# Reshaping a minibinder against a bacterial Hpt domain

Our target is a bacterial Hpt domain-containing protein: MSLESCYAAMGGDLEGVRGRLLTDERIRKFAAIFLEDKSFENLGASLEEGNLAEAFRAAHTMKGISRDLGFTPLFEASSALSDALRLDDAGVPADMSAVPELLRVTEEAYQRTVAAVSAL

Our starting point is this 80-residue minibinder: PESIDDLIDRAFEAHRRIIRRRAAGDDDDDDEEEEEDIAELLRLLRELARRAREEDDRSVAFIVFFLLKHLAYQLFPRAQ

Here is the predicted structure of the unmutated complex.
Amino acid sequence: MSLESCYAAMGGDLEGVRGRLLTDERIRKFAAIFLEDKSFENLGASLEEGNLAEAFRAAHTMKGISRDLGFTPLFEASSALSDALRLDDAGVPADMSAVPELLRVTEEAYQRTVAAVSAL
Amino acid sequence: PESIDDLIDRAFEAHRRIIRRRAAGDDDDDDEEEEEDIAELLRLLRELARRAREEDDRSVAFIVFFLLKHLAYQLFPRAQ
Repeated sequence: MSLESCYAAMGGDLEGVRGRLLTDERIRKFAAIFLEDKSFENLGASLEEGNLAEAFRAAHTMKGISRDLGFTPLFEASSALSDALRLDDAGVPADMSAVPELLRVTEEAYQRTVAAVSAL
Repeated sequence: PESIDDLIDRAFEAHRRIIRRRAAGDDDDDDEEEEEDIAELLRLLRELARRAREEDDRSVAFIVFFLLKHLAYQLFPRAQ
């Protein structure tokens, strides 16, 4: 699969990532790091355990990786989820009631992105 | 001297070995290999950072920061 088809399938920003990495060979290499990253698994596990600090860290890491690699739907979803999970000084999330729907959206974007990158 | 692309390839492969070893589950016998891979990765990233500064290469600088951030996440999870 071409990079054009891959990024179109996930709704990503190929032009943006080309500006950061310059070559399509580098983009292919660095997209493979995403497939091996465990942030989404860690996010789910952390939420099940009630470990909100780790859930925030996992969402924040997914946001950073997806921003850097031009995975726009995953970046937007994980960014919103990260914001909702951000803890104040007392350990209270900014918007815990939003988390179930934001997690669903993030999972959908994650699976869409994995399917596209895996086909490279 | 080794080309920037060759240094990037070596850094990428060292990083990938670290990720794959951690994804397969930690094993006592793998600790020495992981330390060697981390040391090699950091040495390569230091050289790439130096080359990026000398040539004002923002793309290479971006690659160095990307690999450092992702490595830090793999090595130092915050479970508090």

The site is mostly helical. The target's Leu21, Phe30, Ile33, Ile65 and Leu69 form a hydrophobic patch, bordered by charged residues such as Arg26, Lys29, Glu36, Asp37 and Asp68. The binder faces it with its first and third helices.

Every structure here, and every verdict on binding, comes from computation rather than measurement. We compare each design with the parent, the best sequence so far. Substitutions are always in the binder.

## Arg23, His66, Ile78 and Leu80

We begin with arginine in place of Ala23, histidine in place of Phe66, isoleucine in place of Arg78 and leucine in place of Gln80. Phe66 rests on the target's Phe30, Ile33, Asp68 and Leu69; the others only graze the target.

This design is a much poorer predicted binder. His66 hydrogen-bonds to the target's Asp68 but loses Ile33 and Leu69. A polar ring probably suits this hydrophobic patch badly, though the other substitutions may contribute.

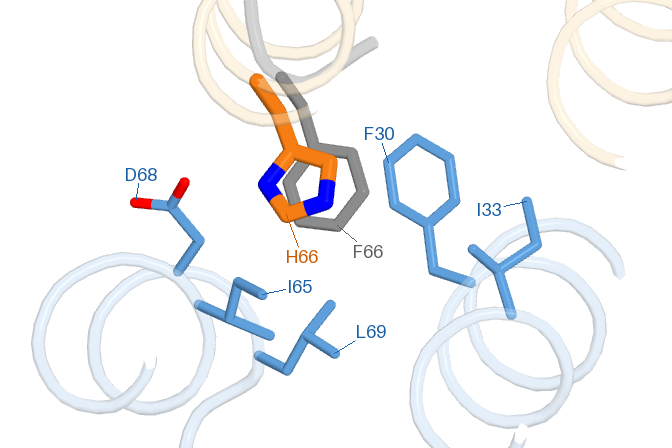
Histidine in place of Phe66 beside the target's Phe30, Ile33 and Asp68, with the old side chain gray, the new one orange and target residues blue. Each close-up shows one of several predicted models, with close polar atoms joined by dashes; the text goes by what most predictions agree on, which may be fewer bonds.

## Arg5, Leu20, Leu23 and Gln67

Now take arginine in place of Asp5, leucine in place of both Arg20 and Ala23, and glutamine in place of Leu67. Asp5 and Arg20 form salt bridges with the target's Arg26 and Glu36, Ala23 brushes its Lys38, and Leu67 touches its Phe30.

The design falls far behind in the prediction, with no reliable binding arrangement. Removing two charge pairs and a hydrophobic contact together may be too much.

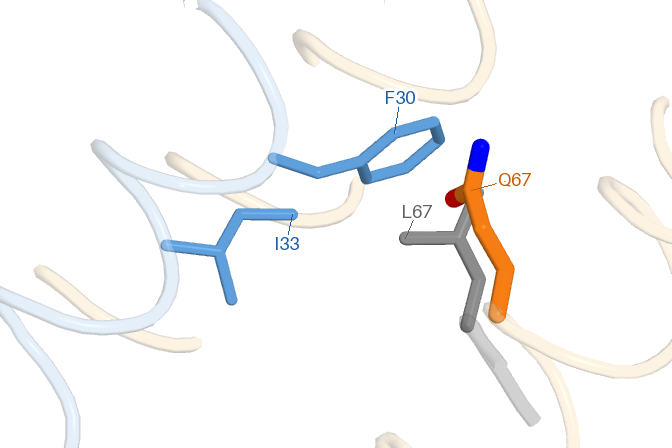
Glutamine in place of Leu67, with the target's Phe30 and Ile33.

## Asp59

Consider aspartate in place of Ser59. The serine hydrogen-bonds to the target's Arg26 and Arg20 backbone, and touches its Leu22.

This scores far below the parent, and the complex cannot be modelled with confidence. Despite the nearby arginines, a carboxylate may fit poorly where a small hydroxyl can donate a hydrogen bond to backbone.

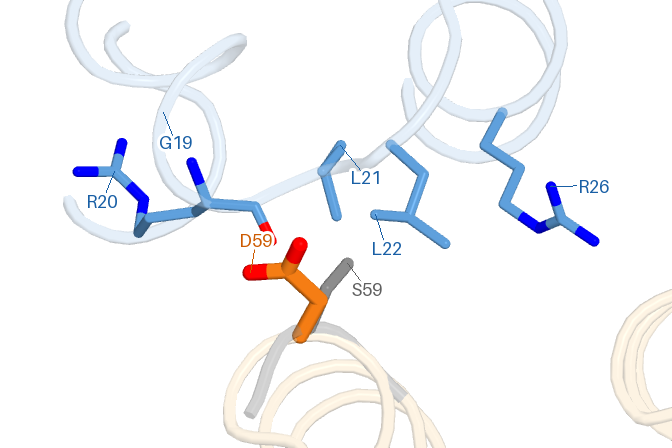
Aspartate in place of Ser59, with the target's Arg20, Leu22 and Arg26.

## Glu5

Here we have glutamate in place of Asp5, the partner of the target's Arg26.

The substitution is expected to enhance affinity, and we carry it forward. The salt bridge remains, although Glu5 also approaches the target's negative Glu25. Extra reach may ease the pairing, but the contacts alone do not explain the gain.

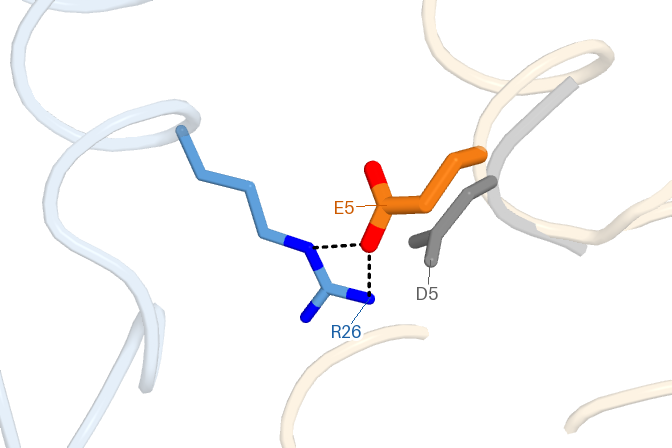
Glutamate in place of Asp5, with the target's Arg26.

## Tyr15, His22, Asn70 and Asn76

This design has tyrosine in place of His15, histidine in place of Arg22, and asparagine in place of both His70 and Phe76. His15 touches the target's Ile33, while His70 contacts its Ile33 and Ile65 and hydrogen-bonds to its Asp37. Phe76 skims the target's Arg57; Arg22 has no stable contact.

It is a better predicted binder and becomes the parent. Tyr15 keeps the same partner, Asn70 makes little contact, and Asn76 forms a backbone hydrogen bond with the target's Arg57. The binder's Phe66 and Tyr73 gain contacts, perhaps because the helix settles more closely, but we cannot credit any one substitution.

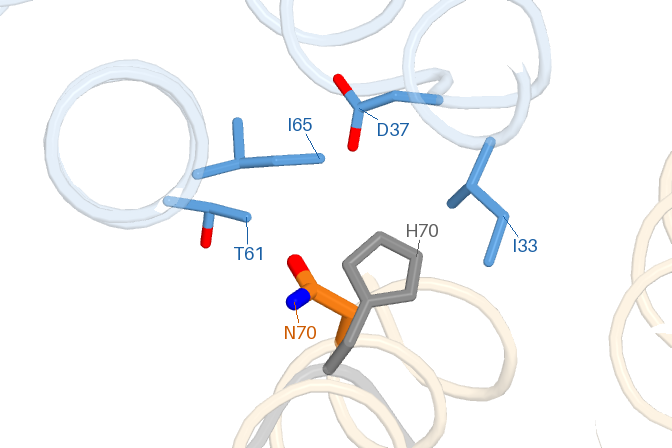
Asparagine in place of His70, with the target's Ile33, Asp37, Thr61 and Ile65.

## Thr63

What about threonine in place of Ile63, which nestles against the target's Leu21, Arg26 and Phe30?

Predicted affinity drops sharply. Of those partners Thr63 keeps only Phe30, and the binder's Ser59 loses its bond to the target's Arg20 backbone. Threonine branches like isoleucine but is probably too short and polar here.

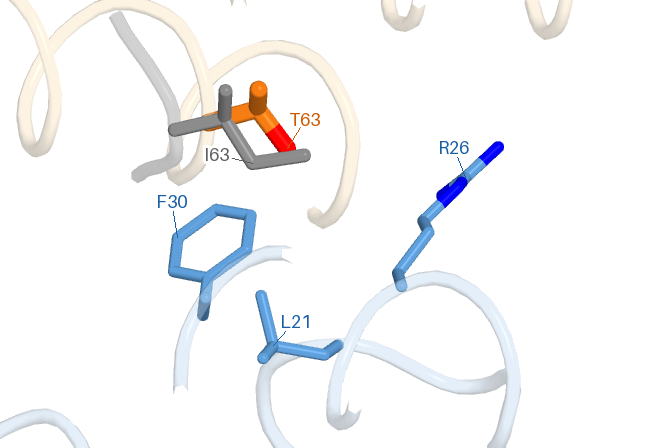
Threonine in place of Ile63, with the target's Leu21, Arg26 and Phe30.

## Tyr66 and Glu77

We turn to tyrosine in place of Phe66 and glutamate in place of Pro77. Phe66 spans the target's hydrophobic patch, and Pro77 makes a backbone hydrogen bond with the target's Arg57.

The pair comes out behind in the prediction. Tyr66 loses the target's Ile33 and Ile65, while Glu77 bonds to its Asn42 but sits near its Glu54. Either poorer packing or charge repulsion could be responsible.

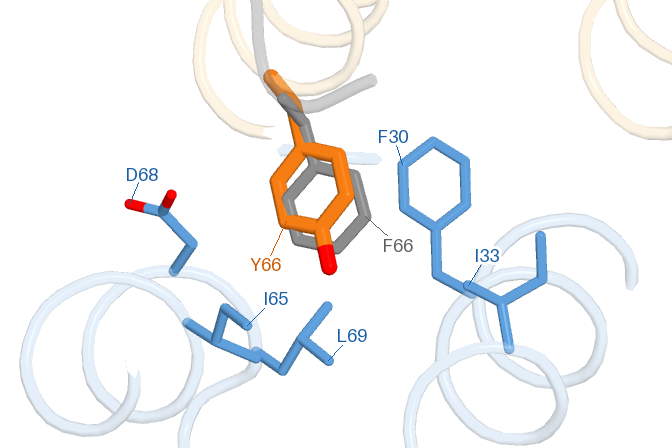
Tyrosine in place of Phe66, with the target's Phe30, Ile33, Ile65 and Leu69.

## Arg74

Take arginine in place of Gln74, which hydrogen-bonds to the target's Asp37 and Lys38 backbone.

This is expected to reduce affinity. Arg74 forms a salt bridge with Asp37, but the backbone bond goes, as do contacts from the binder's Tyr73 and Pro77. The long side chain may unsettle its neighbors.

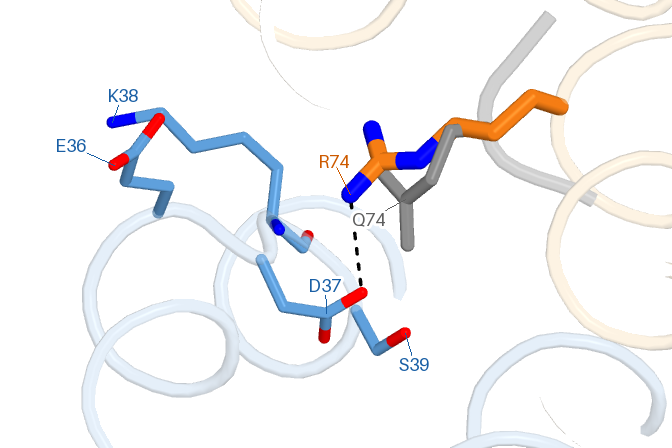
Arginine in place of Gln74, with the target's Asp37 and Lys38.

## Gln59, Phe60, Glu76 and Lys78

Now we have glutamine in place of Ser59, phenylalanine in place of Val60, glutamate in place of Asn76 and lysine in place of Arg78. Ser59 bonds to the target's Arg26 and its Arg20 and Leu21 backbone, and Val60 grazes that Arg26. Asn76 and Arg78 engage the target's Arg57 and Glu49, respectively.

The design scores far below the parent. Phe60 leans on the target's Arg26, and both Glu76 and Lys78 form salt bridges. Gln59, however, trades serine's hydrogen bonds for one to the target's Gly19 backbone, a plausible source of the loss.

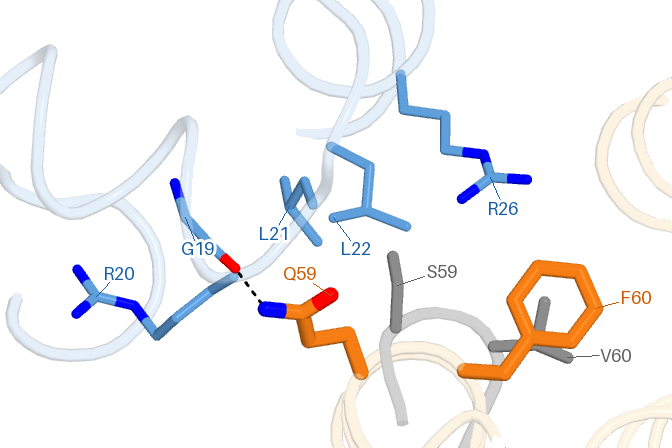
Glutamine in place of Ser59 and phenylalanine in place of Val60, with the target's Gly19, Arg20 and Arg26.

## Tyr62, Leu63, Met76 and Asp78

Consider tyrosine in place of Phe62, leucine in place of Ile63, methionine in place of Asn76 and aspartate in place of Arg78. Phe62 lies against the target's Arg20, Leu21 and Asp68, beside the binder's Ile63; the other two hold the target's Arg57 and Glu49.

We get a much poorer predicted binder. Tyr62 adds a hydrogen bond to the target's Asp68, but both loop interactions disappear. Leu63, like threonine, reaches only the target's Phe30, suggesting that shape matters as well as hydrophobicity.

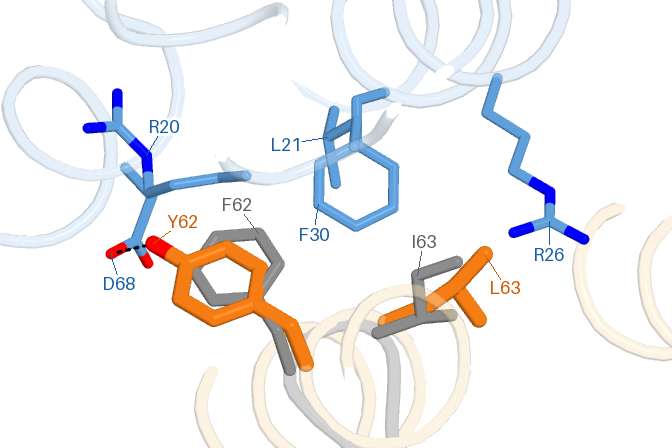
Tyrosine in place of Phe62 and leucine in place of Ile63, with the target's Leu21, Phe30 and Asp68.

## Phe59, Trp60, Met63 and Gln78

Here are phenylalanine in place of Ser59, tryptophan in place of Val60, methionine in place of Ile63 and glutamine in place of Arg78. Ser59, Val60 and Ile63 gather around the target's Arg26, while Arg78 pairs with its Glu49.

This comes out far behind in the prediction. Phe59 packs without hydrogen bonds, Trp60 finds no lasting partner, Met63 touches only the target's Phe30, and Gln78 loses the salt bridge. Bulk seems a poor substitute for close fit.

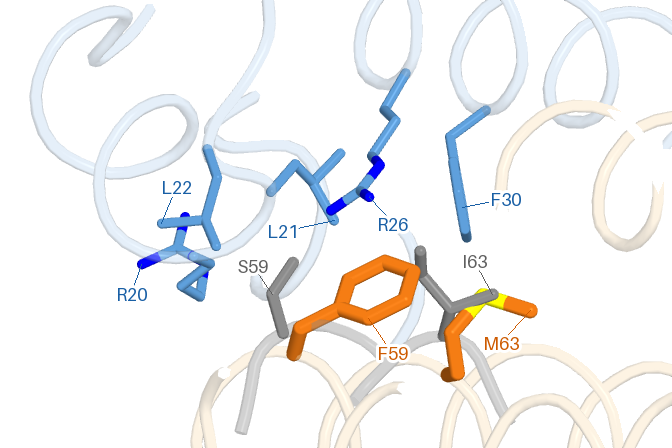
Phenylalanine in place of Ser59 and methionine in place of Ile63, with the target's Leu21, Leu22, Arg26 and Phe30.

## Ile12, Met62, Met74 and Ala78

Now take isoleucine in place of Phe12, methionine in place of both Phe62 and Gln74, and alanine in place of Arg78. Phe12 touches the target's Lys29 and Ile33; the others contact its Leu21, Asp37 and Glu49, respectively, among other partners.

Predicted binding is about level, so the parent stays. Ile12 gains the target's Phe30, Met62 keeps only its Arg20, and Met74 and Ala78 lose contact. Gains may offset losses, or the lost contacts may matter little.

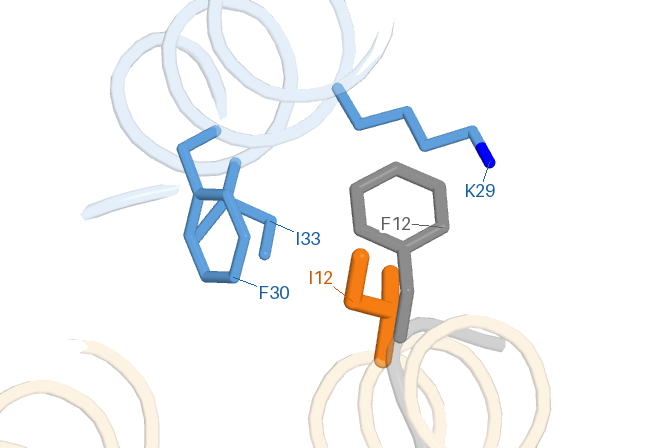
Isoleucine in place of Phe12, with the target's Lys29, Phe30 and Ile33.

## Trp5, Gln9, Tyr20 and Gln78

This design has tryptophan in place of Glu5, tyrosine in place of Arg20, and glutamine in place of both Asp9 and Arg78. Those residues form salt bridges with the target's Arg26, Glu36, Lys29 and Glu49, respectively.

Expected affinity falls steeply, and no dependable complex emerges. The charge pairs may collectively position the binder, even if some are dispensable.

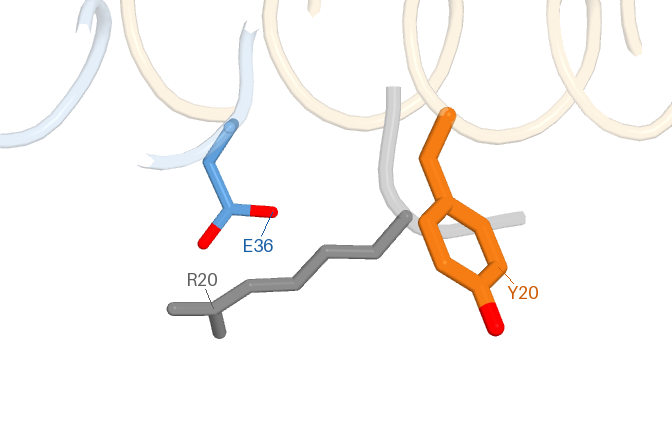
Tyrosine in place of the binder's Arg20, with the target's Glu36.

## Thr8 and Gly70

We move to threonine in place of Ile8 and glycine in place of Asn70. Ile8 touches the target's Phe30; Asn70 just brushes its Thr61 and Ile65.

This is a poorer predicted binder. Neither new residue holds a contact, and the binder's Phe66 loses the target's Ile65. Reduced hydrophobic packing could explain it, as could glycine's tendency to loosen helices.

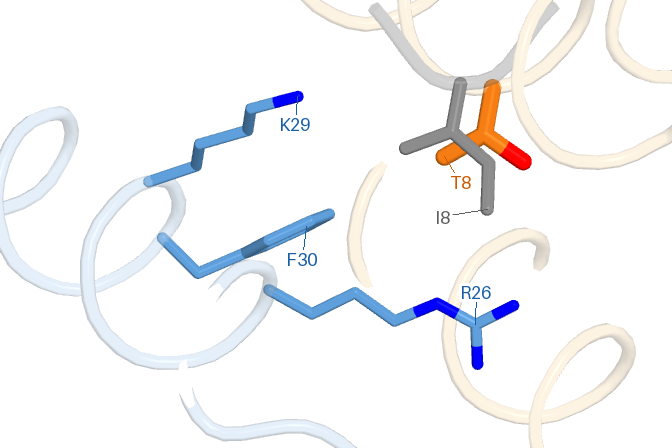
Threonine in place of Ile8, with the target's Arg26, Lys29 and Phe30.

## Trp62, Met66, Ile69 and Tyr70

Consider tryptophan in place of Phe62, methionine in place of Phe66, isoleucine in place of Lys69 and tyrosine in place of Asn70. The phenylalanines cover much of the hydrophobic patch, Lys69 pairs with the target's Asp68, and Asn70 makes only light contact.

The design scores far below the parent, without a credible docked structure. Reshaping so much of one helix face probably spoils its fit.

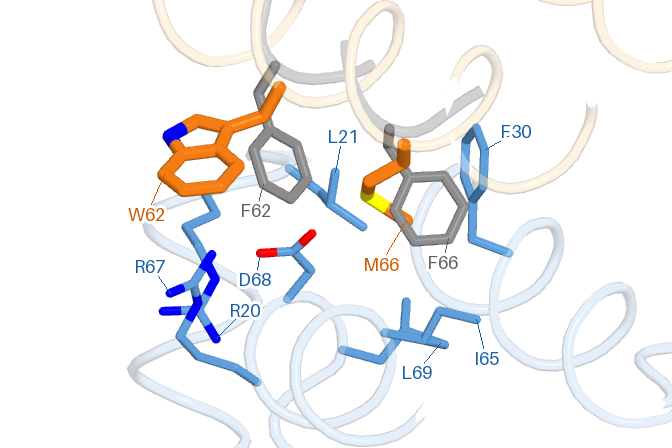
Tryptophan in place of Phe62 and methionine in place of Phe66, with the target's Leu21, Phe30, Ile65 and Asp68.

## Ser9 and Val12

Here we have serine in place of Asp9 and valine in place of Phe12. Asp9 pairs with the target's Lys29 but lies near its Glu25, and Phe12 rests on its Lys29 and Ile33.

The pair comes out ahead in the prediction, and we keep both. Ser9 gives up the salt bridge, Val12 contacts the target's Phe30 and Ile33, and the binder's Ile8 and Arg16 gain packing. Less repulsion, a closer approach of the first helix, or both may be at work.

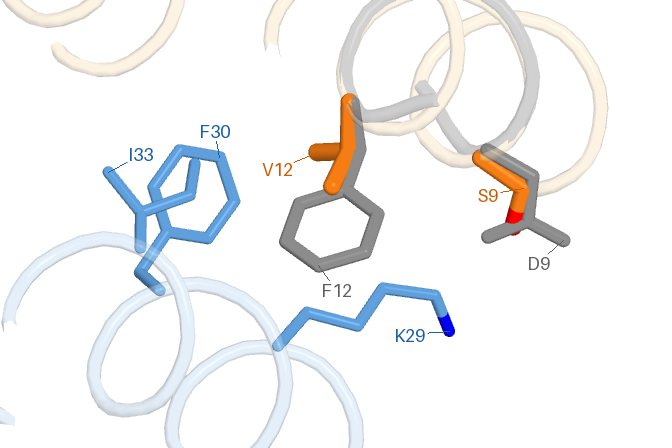
Serine in place of Asp9 and valine in place of Phe12, with the target's Lys29, Phe30 and Ile33.

## The resulting design

That last design is our best overall, a far better predicted binder than the start, with a confidently modelled interface. It carries Glu5, Ser9, Val12, Tyr15, His22, Asn70 and Asn76.

Here is its sequence: PESIEDLISRAVEAYRRIIRRHAAGDDDDDDEEEEEDIAELLRLLRELARRAREEDDRSVAFIVFFLLKNLAYQLNPRAQ

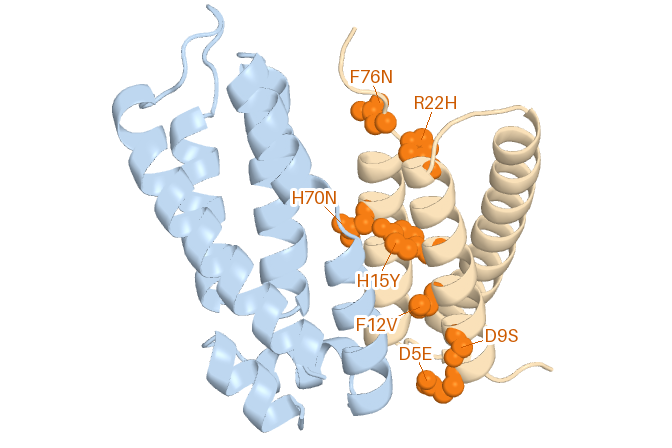
The whole final complex, with the target pale blue, the binder pale orange and the side chains that differ from the start as orange spheres.

## What this target wants

The predictions favor a hydrophobic center around the target's Phe30, built from the binder's Ile8, Val12, Ile63, Phe66 and Leu67, with Phe62 and Tyr15 alongside. At its edge they favor a small hydrogen-bonding serine at binder position 59 and glutamate at 5, facing the target's Arg26. The binder's Arg16 and Arg20 meet the target's Glu36, Lys69 meets its Asp68, and Tyr73 and Gln74 supply neutral hydrogen bonds.

Single substitutions argue against aspartate at 59, threonine at 63 and arginine at 74. Combined ones, less conclusively, warn against bulk at 59, other shapes at 63, polar rings at 66 and stripping several salt bridges at once. In these models, an added charge pair seems rarely worth disturbing a close fit.